The binder covers a mostly nonpolar stretch of the phosphate regulon transcriptional regulatory protein PhoB from Alteromonadales, where a loop bearing a proline and two phenylalanines lies beside the face of a helix. Charged side chains line the rim.

The target sequence is: MRHEKLLIVEDDREIGKLITTQLTSLNLHVDHVVSAELALKKIAKQSYGLILLDINLPQMDGLSLCRKIKEHYPTISVILLTALSSDMDRVIGLEMGADDYICKPFFARELQARVKTQLRHRAQLLTSQNTNQNTIKGETTLHVGSLHIEFDSHQVYLAEQAINLTATEFDLLVYFARHPNHVFSRQQLLDKVWGYQHSGYEHTVNSHINRLRAKLELHQPTPIIETVWGVGYKLNPNQLN

The starting design, a 74-residue minibinder, is: SEEEALRAAAEYLRSEIAQPGLSDEERRRLEDNLAEVQRQIRSGAPPDNPFIVSGDGPAARRYLPLVLERLEQR

Computed backbone of the complex, before any changes:
Amino acid sequence: MRHEKLLIVEDDREIGKLITTQLTSLNLHVDHVVSAELALKKIAKQSYGLILLDINLPQMDGLSLCRKIKEHYPTISVILLTALSSDMDRVIGLEMGADDYICKPFFARELQARVKTQLRHRAQLLTSQNTNQNTIKGETTLHVGSLHIEFDSHQVYLAEQAINLTATEFDLLVYFARHPNHVFSRQQLLDKVWGYQHSGYEHTVNSHINRLRAKLELHQPTPIIETVWGVGYKLNPNQLN
Amino acid sequence: SEEEALRAAAEYLRSEIAQPGLSDEERRRLEDNLAEVQRQIRSGAPPDNPFIVSGDGPAARRYLPLVLERLEQR
Repeated sequence: MRHEKLLIVEDDREIGKLITTQLTSLNLHVDHVVSAELALKKIAKQSYGLILLDINLPQMDGLSLCRKIKEHYPTISVILLTALSSDMDRVIGLEMGADDYICKPFFARELQARVKTQLRHRAQLLTSQNTNQNTIKGETTLHVGSLHIEFDSHQVYLAEQAINLTATEFDLLVYFARHPNHVFSRQQLLDKVWGYQHSGYEHTVNSHINRLRAKLELHQPTPIIETVWGVGYKLNPNQLN
Repeated sequence: SEEEALRAAAEYLRSEIAQPGLSDEERRRLEDNLAEVQRQIRSGAPPDNPFIVSGDGPAARRYLPLVLERLEQR
């Protein structure tokens, strides 16, 4: 049985112990380090599926750590733990490639739900790479014109050019690509991609849409993900052929 | 005790809600959290759903030891 490893980067030992306890109750292997430097050493030696990362760290800050993680390990999910009144840190953290954020203070069940959602996306990816005849889901690739998605390798190609996406950008693109021309609201995307039902996290959707567009538009001059004013976003398959 | 931890959490949330400069969304989130803490005080907390705060204020200093004490019980 596979156990995902989770790393907590939190300089407060009491908060780190509390979070560790809440996540070990989910049958997860949880490591905790108190600094960004120790986190980098752990990540270099062990394979982690998800990192919980406090922005407020001594020495190297958590935003700098998030950027380094996503540059070298783009498929590791990063959930930022942010201070309540730090809108700038949330925006910058999402711009650095974070998959999600949670504002302190929060209930442990909210943290557990967000962790489960990110690990579910990774488990689906790993199951595809490990699939044999007894567990075949019937889908290994997805094609929308010149857009090609390979689930087994977590790879995306646009006109045969490889595009490096984070785990959450990949899931967002797959959701659009399975429903060409369908318009999704921000709330629908929050529910389906991030797995939560409340308002107030529109920065997460907006940032991921902007990041995804920027990556796709390096390889194609016309927009593939379109805004439908007053409604939401869609993938336009006509732009792909 | 768990009740003491919840009352400390409520005190923490009231102090955060009173701060100037919150966005409407942040204020609503804090108010929703406070309502849930108050509900748990009235009807009992689920055993495994502690409230997790930022570390350095007076209310957090009261809250964290109480929650950690509960977690160390057998």

The binder's second helix lies across target L84, P105 and F107. A binder loop, through residues 49 to 52, follows target P105 to R109, and the third helix covers target E14, I15, K17 and L18. Every structure and every change in binding here is computed, not measured. Each variant is compared with the baseline, meaning the best design up to that point.

## Variant 1: Y12F/F51D

What does Y12F/F51D do to the interaction with the target? It is predicted to loosen it greatly, so the starting design stays. Binder Y12, in the first helix, rests on target P105, while F51 in the loop covers target P105, F106 and F107. The variant cannot be placed reliably. A carboxylate against that nonpolar patch is the likelier problem, although the two mutations are not tested apart.

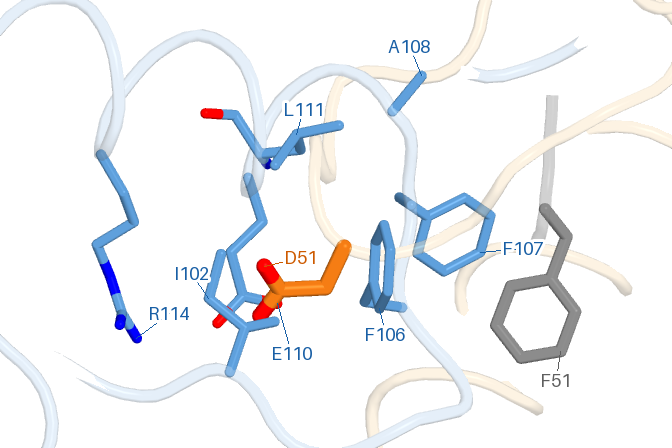
F51D laid onto the earlier design's pose near target F106, F107 and A108, with the old side chain gray, the new one orange and target residues blue. Only one of the repeated predictions is pictured each time, with dashes for its possible hydrogen bonds; some don't hold up in repeat predictions, and the text doesn't count them.

## Variant 2: R29K/L68M

If we introduce R29K/L68M, what happens to binding? Predicted binding stays about level, and neither mutation is kept. In the second helix, R29 leans on target Y201; lysine hydrogen-bonds to it, touches target C103 and forms a salt bridge with target E110. In the third helix, methionine at 68 trades target E14 for L18 while keeping K17. Both mutations preserve the side chain's general character, which may explain the even result.

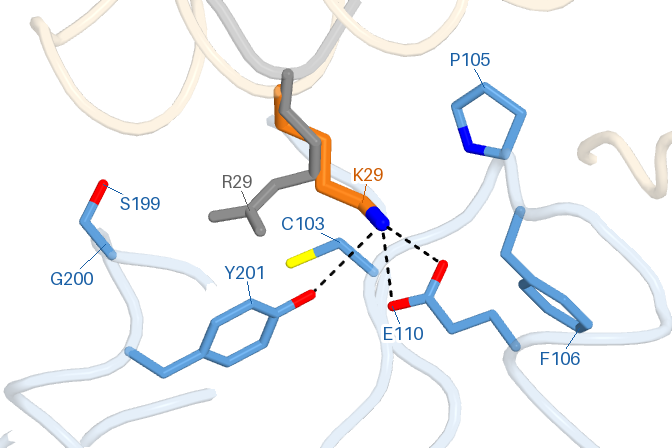
R29K with target C103, E110 and Y201.

## Variant 3: I52S/E72Y

Is binding tighter, looser or the same with I52S/E72Y? Much looser, by prediction, and the baseline stands. Loop residue I52 sits against target L18, F106 and A108, with a backbone hydrogen bond to F106. E72, in the third helix, pairs with target K17. No dependable model of the complex emerges. Serine gives up nonpolar bulk and tyrosine gives up a charge, and either loss could contribute.

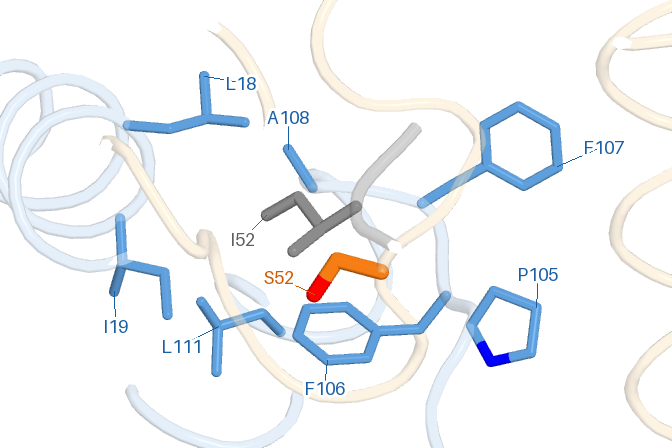
I52S laid onto the earlier design's pose, among target L18, I19, F106 and A108.

## Variant 4: L71Y

Is L71Y an upgrade over the baseline? Yes, it is a predicted upgrade, and it is carried forward. Leucine at this third-helix position contacts target L18, whereas tyrosine grazes target L18, T21 and Q22. Elsewhere, binder I52 gains target I19, and binder R29 gains a hydrogen bond to the target C103 backbone and a salt bridge with target E110. A ring with a polar tip plausibly suits this partly polar edge, but its own contacts are light, so the benefit may be indirect.

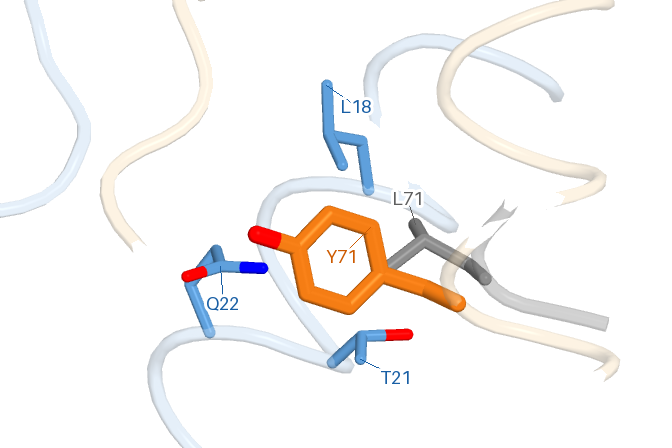
L71Y beside target L18, T21 and Q22.

## Variant 5: R29I/I52F

How does R29I/I52F affect the interaction? It sharply loosens the modelled interaction, and both mutations are dropped. Baseline R29 hydrogen-bonds to the backbone of target C103 and P105 and pairs with target E110, none of which an isoleucine side chain can do. I52 nestles among target L18, I19, F106 and A108, where a ring may fit poorly. With no trustworthy placement of the variant, both explanations remain inferences.

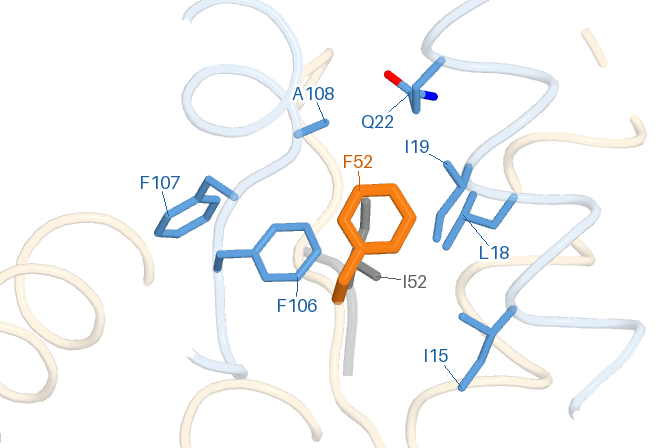
I52F among target L18, I19, F106 and A108.

## Variant 6: Y12V/E26Q

Suppose we make Y12V/E26Q: where does binding go? It is predicted to increase, and this becomes the baseline. Valine at 12 gives up the contact with target P105. In the second helix, E26 forms a salt bridge with target R90 but also sits near the negative target D87; glutamine instead lies against target L84 and hydrogen-bonds to its backbone. Binder P65 also picks up target E14. Relief of charge repulsion is a reasonable explanation, though neither mutation can claim the gain alone.

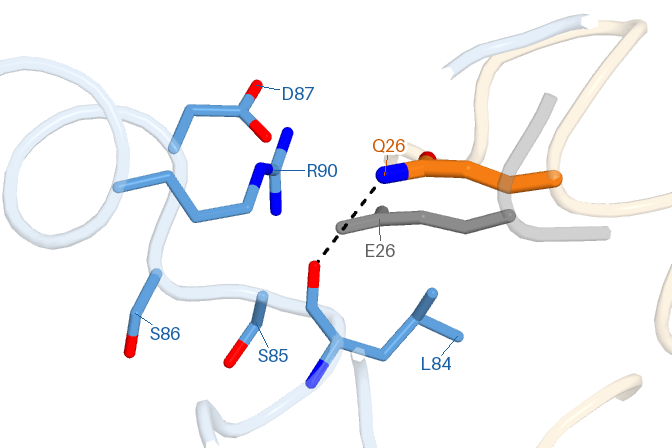
E26Q near target L84, D87 and R90.

## Variant 7: F51H/Y71I

What is the verdict on F51H/Y71I: tighter, looser or the same? Far looser in the prediction, so the baseline holds. Histidine at 51 still meets target P105, F106 and F107. Isoleucine at 71 keeps target T21 but loses L18, and binder P65 leaves target E14. The more polar histidine may be a poor match for the same nonpolar neighbours, but its cost cannot be separated from that of removing the tyrosine.

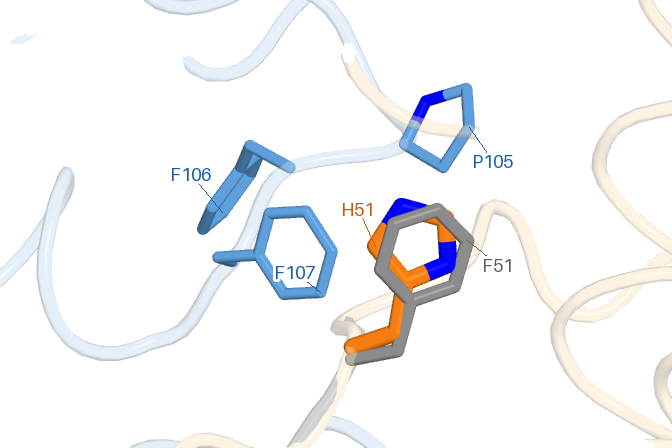
F51H against target P105, F106 and F107.

## Variant 8: V53Q/Y71T

Does V53Q/Y71T improve on the baseline? No, it is a large predicted downgrade and is set aside. Loop residue V53 only brushes target I15, K104 and P105, while Y71 lies on target L18 and T21. The variant's position on the target is uncertain. Threonine may be too short to stand in for tyrosine, and glutamine may disturb the loop next to I52.

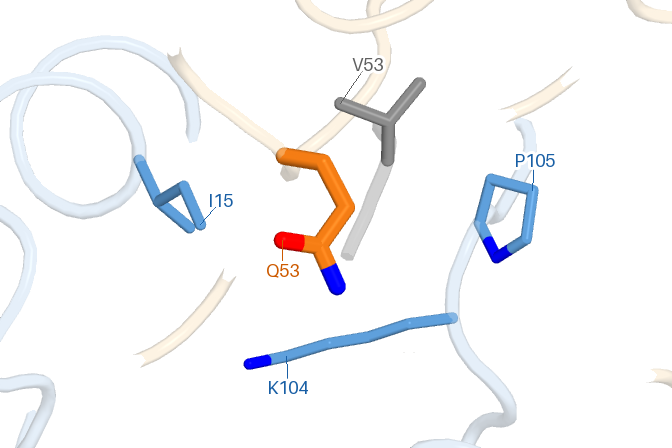
V53Q near target I15, K104 and P105.

## Variant 9: I52F

What does I52F do to the interaction on its own? It loosens the computed interaction greatly, and isoleucine stays. Phenylalanine retains target L18, I19 and F106, along with the backbone hydrogen bond, and adds target Q22 and A108. However, binder P50 loses target L18, and binder R61 and P65 both lose target E14. The larger ring seems to gain neighbours at the expense of how the rest of the binder sits.

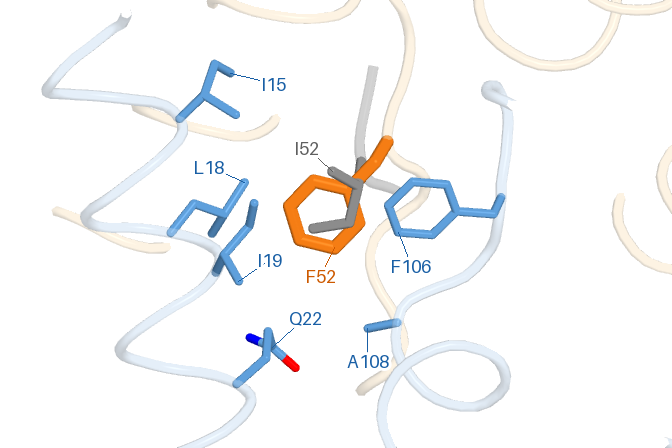
I52F with target L18, I19, Q22, F106 and A108.

## Variant 10: L13R

What happens to binding if we introduce L13R? Predicted binding falls steeply, and the mutation is discarded. L13, in the first helix, makes only glancing contact with target P105, and the arginine variant has no reliable bound arrangement. So small a contact does not explain so large a loss. Perhaps the long, charged side chain cannot be accommodated there, or it upsets the binder's own packing.

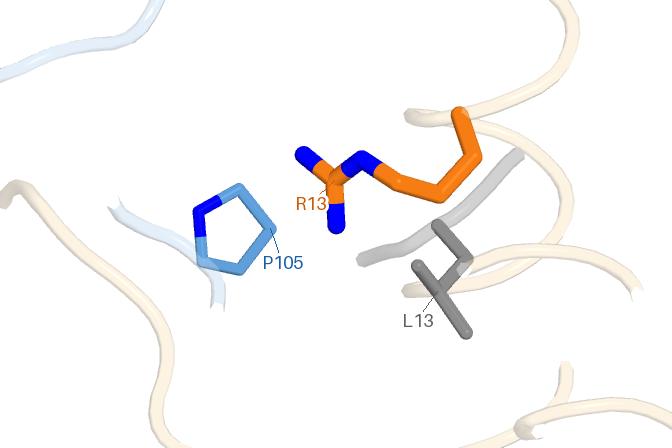
L13R beside target P105.

## Variant 11: D48L/I52W

Tighter, looser or unchanged with D48L/I52W? Much looser, as modelled, and neither mutation survives. In the baseline loop, D48 just reaches target Q22, while I52 fits against target L18, I19 and F106. The new contacts cannot be read with confidence. Since phenylalanine alone is poorly tolerated at 52, the still larger tryptophan is the natural suspect, although D48L may contribute.

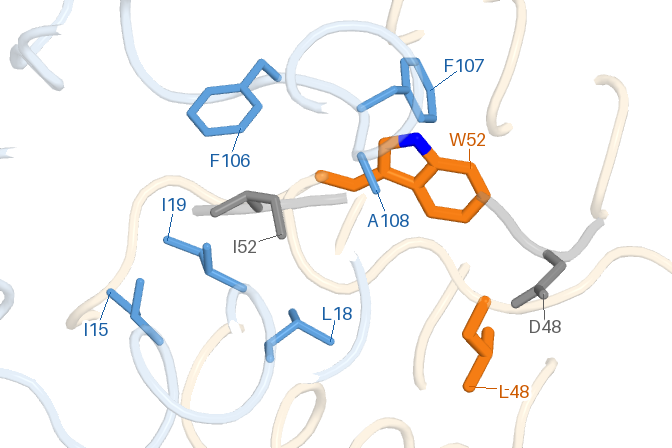
D48L/I52W laid onto the earlier design's pose, with target L18, I19, F106 and A108.

## Variant 12: E72S

Is E72S a step up for binding? No, it is a predicted step down, so glutamate remains. Serine loses the salt bridge with target K17 and finds no lasting partner. Binder Y71 also comes away from target L18 and T21, and binder P65 from target E14. This suggests that the charge pair helps hold the third helix against the target.

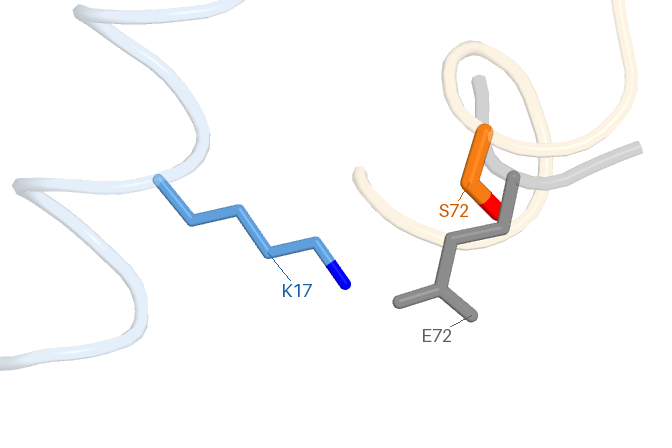
E72S opposite target K17.

## Variant 13: R28L/L30M

What effect does R28L/L30M have on the interaction? Nothing notable; the predicted interaction holds, and the baseline is unchanged. Both positions are in the second helix. R28 skims target S199, and leucine there has no consistent contact. Methionine at 30 covers target L84 and P105 just as leucine does, so a flexible nonpolar side chain of similar size appears to serve.

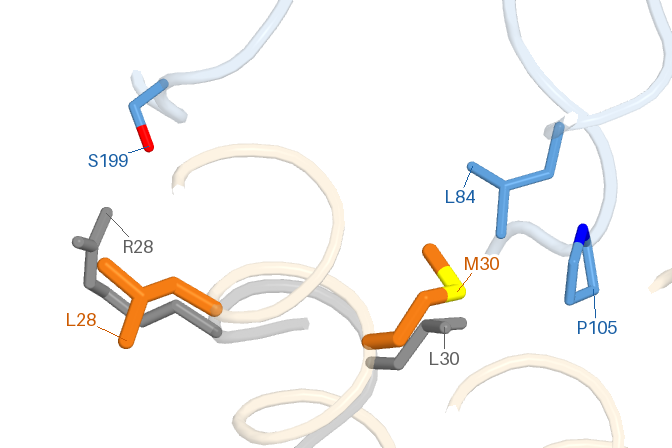
R28L/L30M with target L84, P105 and S199.

## Variant 14: Y71S

If we put in Y71S, how does binding respond? It is expected to decrease, and tyrosine is retained. Serine hydrogen-bonds to target Q22 but gives up the packing against target L18 and T21. Binder R61 also loses its salt bridges with target D12 and E14, and binder P65 loses target E14. The new hydrogen bond apparently does not repay the loss of the ring.

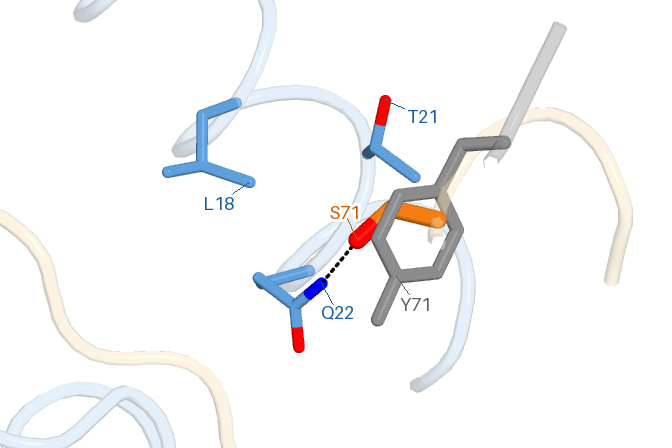
Y71S near target L18, T21 and Q22.

## Variant 15: Y71Q

Does Y71Q leave binding tighter, looser or the same? Looser, according to the prediction, and it is not adopted. Glutamine reaches target T21 but does not keep tyrosine's contact with target L18. Length and a polar tip seem insufficient here, and the broad ring may be what allows one side chain to span both residues.

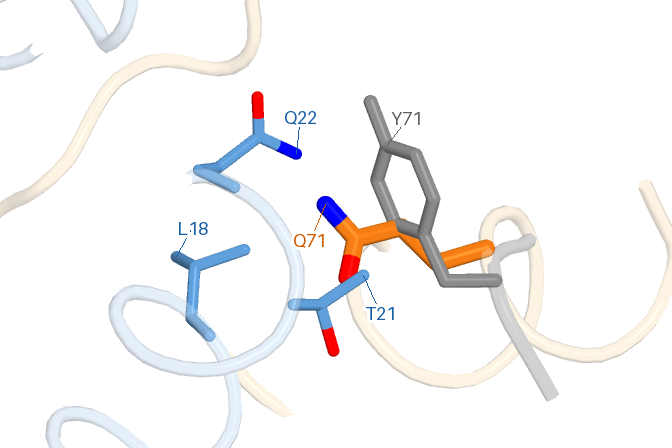
Y71Q alongside target L18, T21 and Q22.

## Variant 16: R61Y/E72Q

Is R61Y/E72Q an upgrade? No, it is a severe downgrade in predicted binding, and the baseline stays. In the third helix, R61 forms salt bridges with target D12 and E14, and E72 forms one with target K17. The variant yields no convincing complex. Neutralizing both residues probably removes electrostatic support from both ends of this contact, although the share of each is unknown.

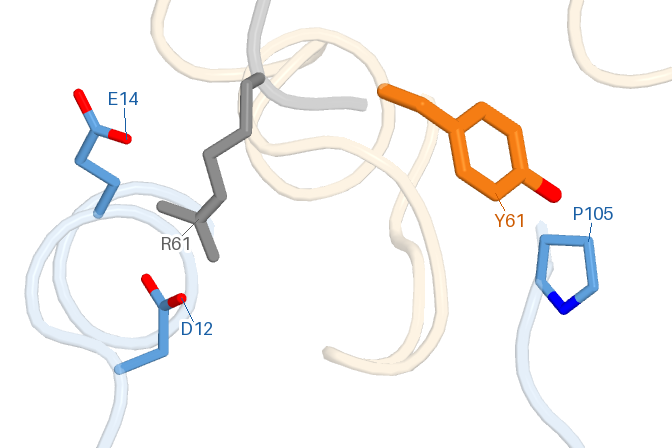
R61Y laid onto the earlier design's pose, near target D12 and E14.

## Variant 17: P47I/F51L

What does P47I/F51L do to the interaction? It tightens the modelled interaction, and both loop mutations enter the baseline. Position 47 has no persistent target contact before or after, and leucine at 51 meets target P105, F106 and F107 as phenylalanine does. Elsewhere, binder L13 settles onto target P105, and binder D48 pairs with target R109. Leucine may fit more snugly, or replacing proline may let the loop adjust; the pair does not tell us which.

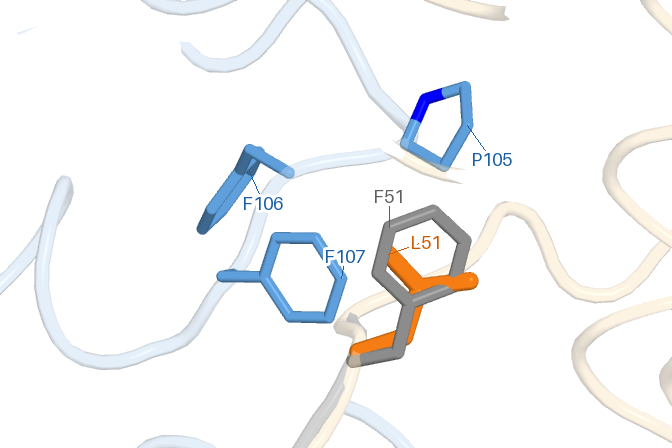
F51L against target P105, F106 and F107.

## Variant 18: R29H/P65A

If we introduce R29H/P65A, what becomes of binding? It is predicted to stay roughly where it is, so the baseline is kept. R29 engages target E110, Y201 and the C103 backbone; histidine instead touches target L84 and hydrogen-bonds to the target P105 backbone. In the third helix, alanine at 65 keeps only a faint contact with target E14. The new contacts may offset the lost ones.

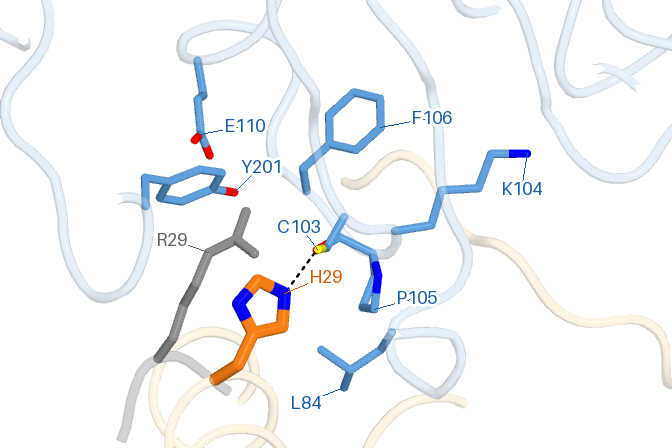
R29H among target L84, C103, P105, E110 and Y201.

## What this surface asks of a binder

The best design overall is variant 17, which carries Y12V/E26Q/P47I/F51L/L71Y. It is predicted to bind far better than the start, and its interface is modelled with confidence.

Its sequence is: SEEEALRAAAEVLRSEIAQPGLSDEQRRRLEDNLAEVQRQIRSGAPIDNPLIVSGDGPAARRYLPLVLERYEQR

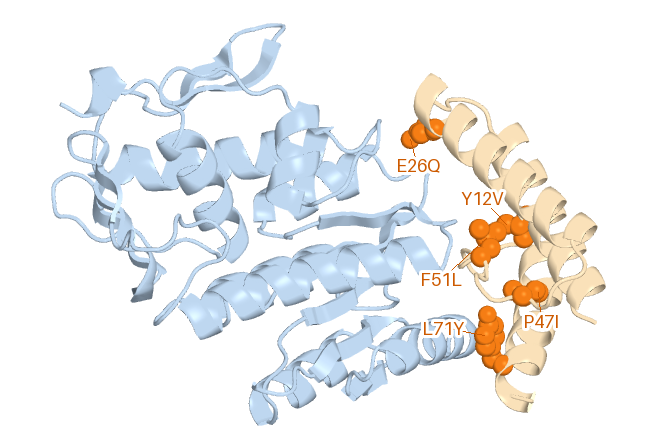
The whole final complex, with the target pale blue, the binder pale orange and the side chains that differ from the start as orange spheres.

The predictions favor a nonpolar centre built from side chains of moderate size. Binder I52 fits against target L18, I19 and F106, and binder L51 covers target P105 to F107, where phenylalanine also serves. Backbone hydrogen bonds from binder P50 and I52 to target A108 and F106 align the loop. Nearby, leucine at binder position 13 and leucine or methionine at 30 suit target P105.

Around the rim, they favor matched polarity. Tyrosine is the best residue tried at binder position 71, spanning target L18 and T21, and glutamate at 72 complements target K17. Arginine at 61, facing target D12 and E14 in some models, and neutral glutamine at 26, beside target D87, also look useful, though the evidence comes from paired mutations. Position 29 appears to accept arginine, lysine or histidine, all able to donate hydrogen bonds.

The predictions argue against a bulky ring at binder position 52, arginine at 13, serine or glutamine at 71, and loss of the charge at 72. Less directly, they also argue against polar or charged side chains at 51 and 52. A mutation that adds local contacts is worth keeping only if the rest of the binder stays well seated.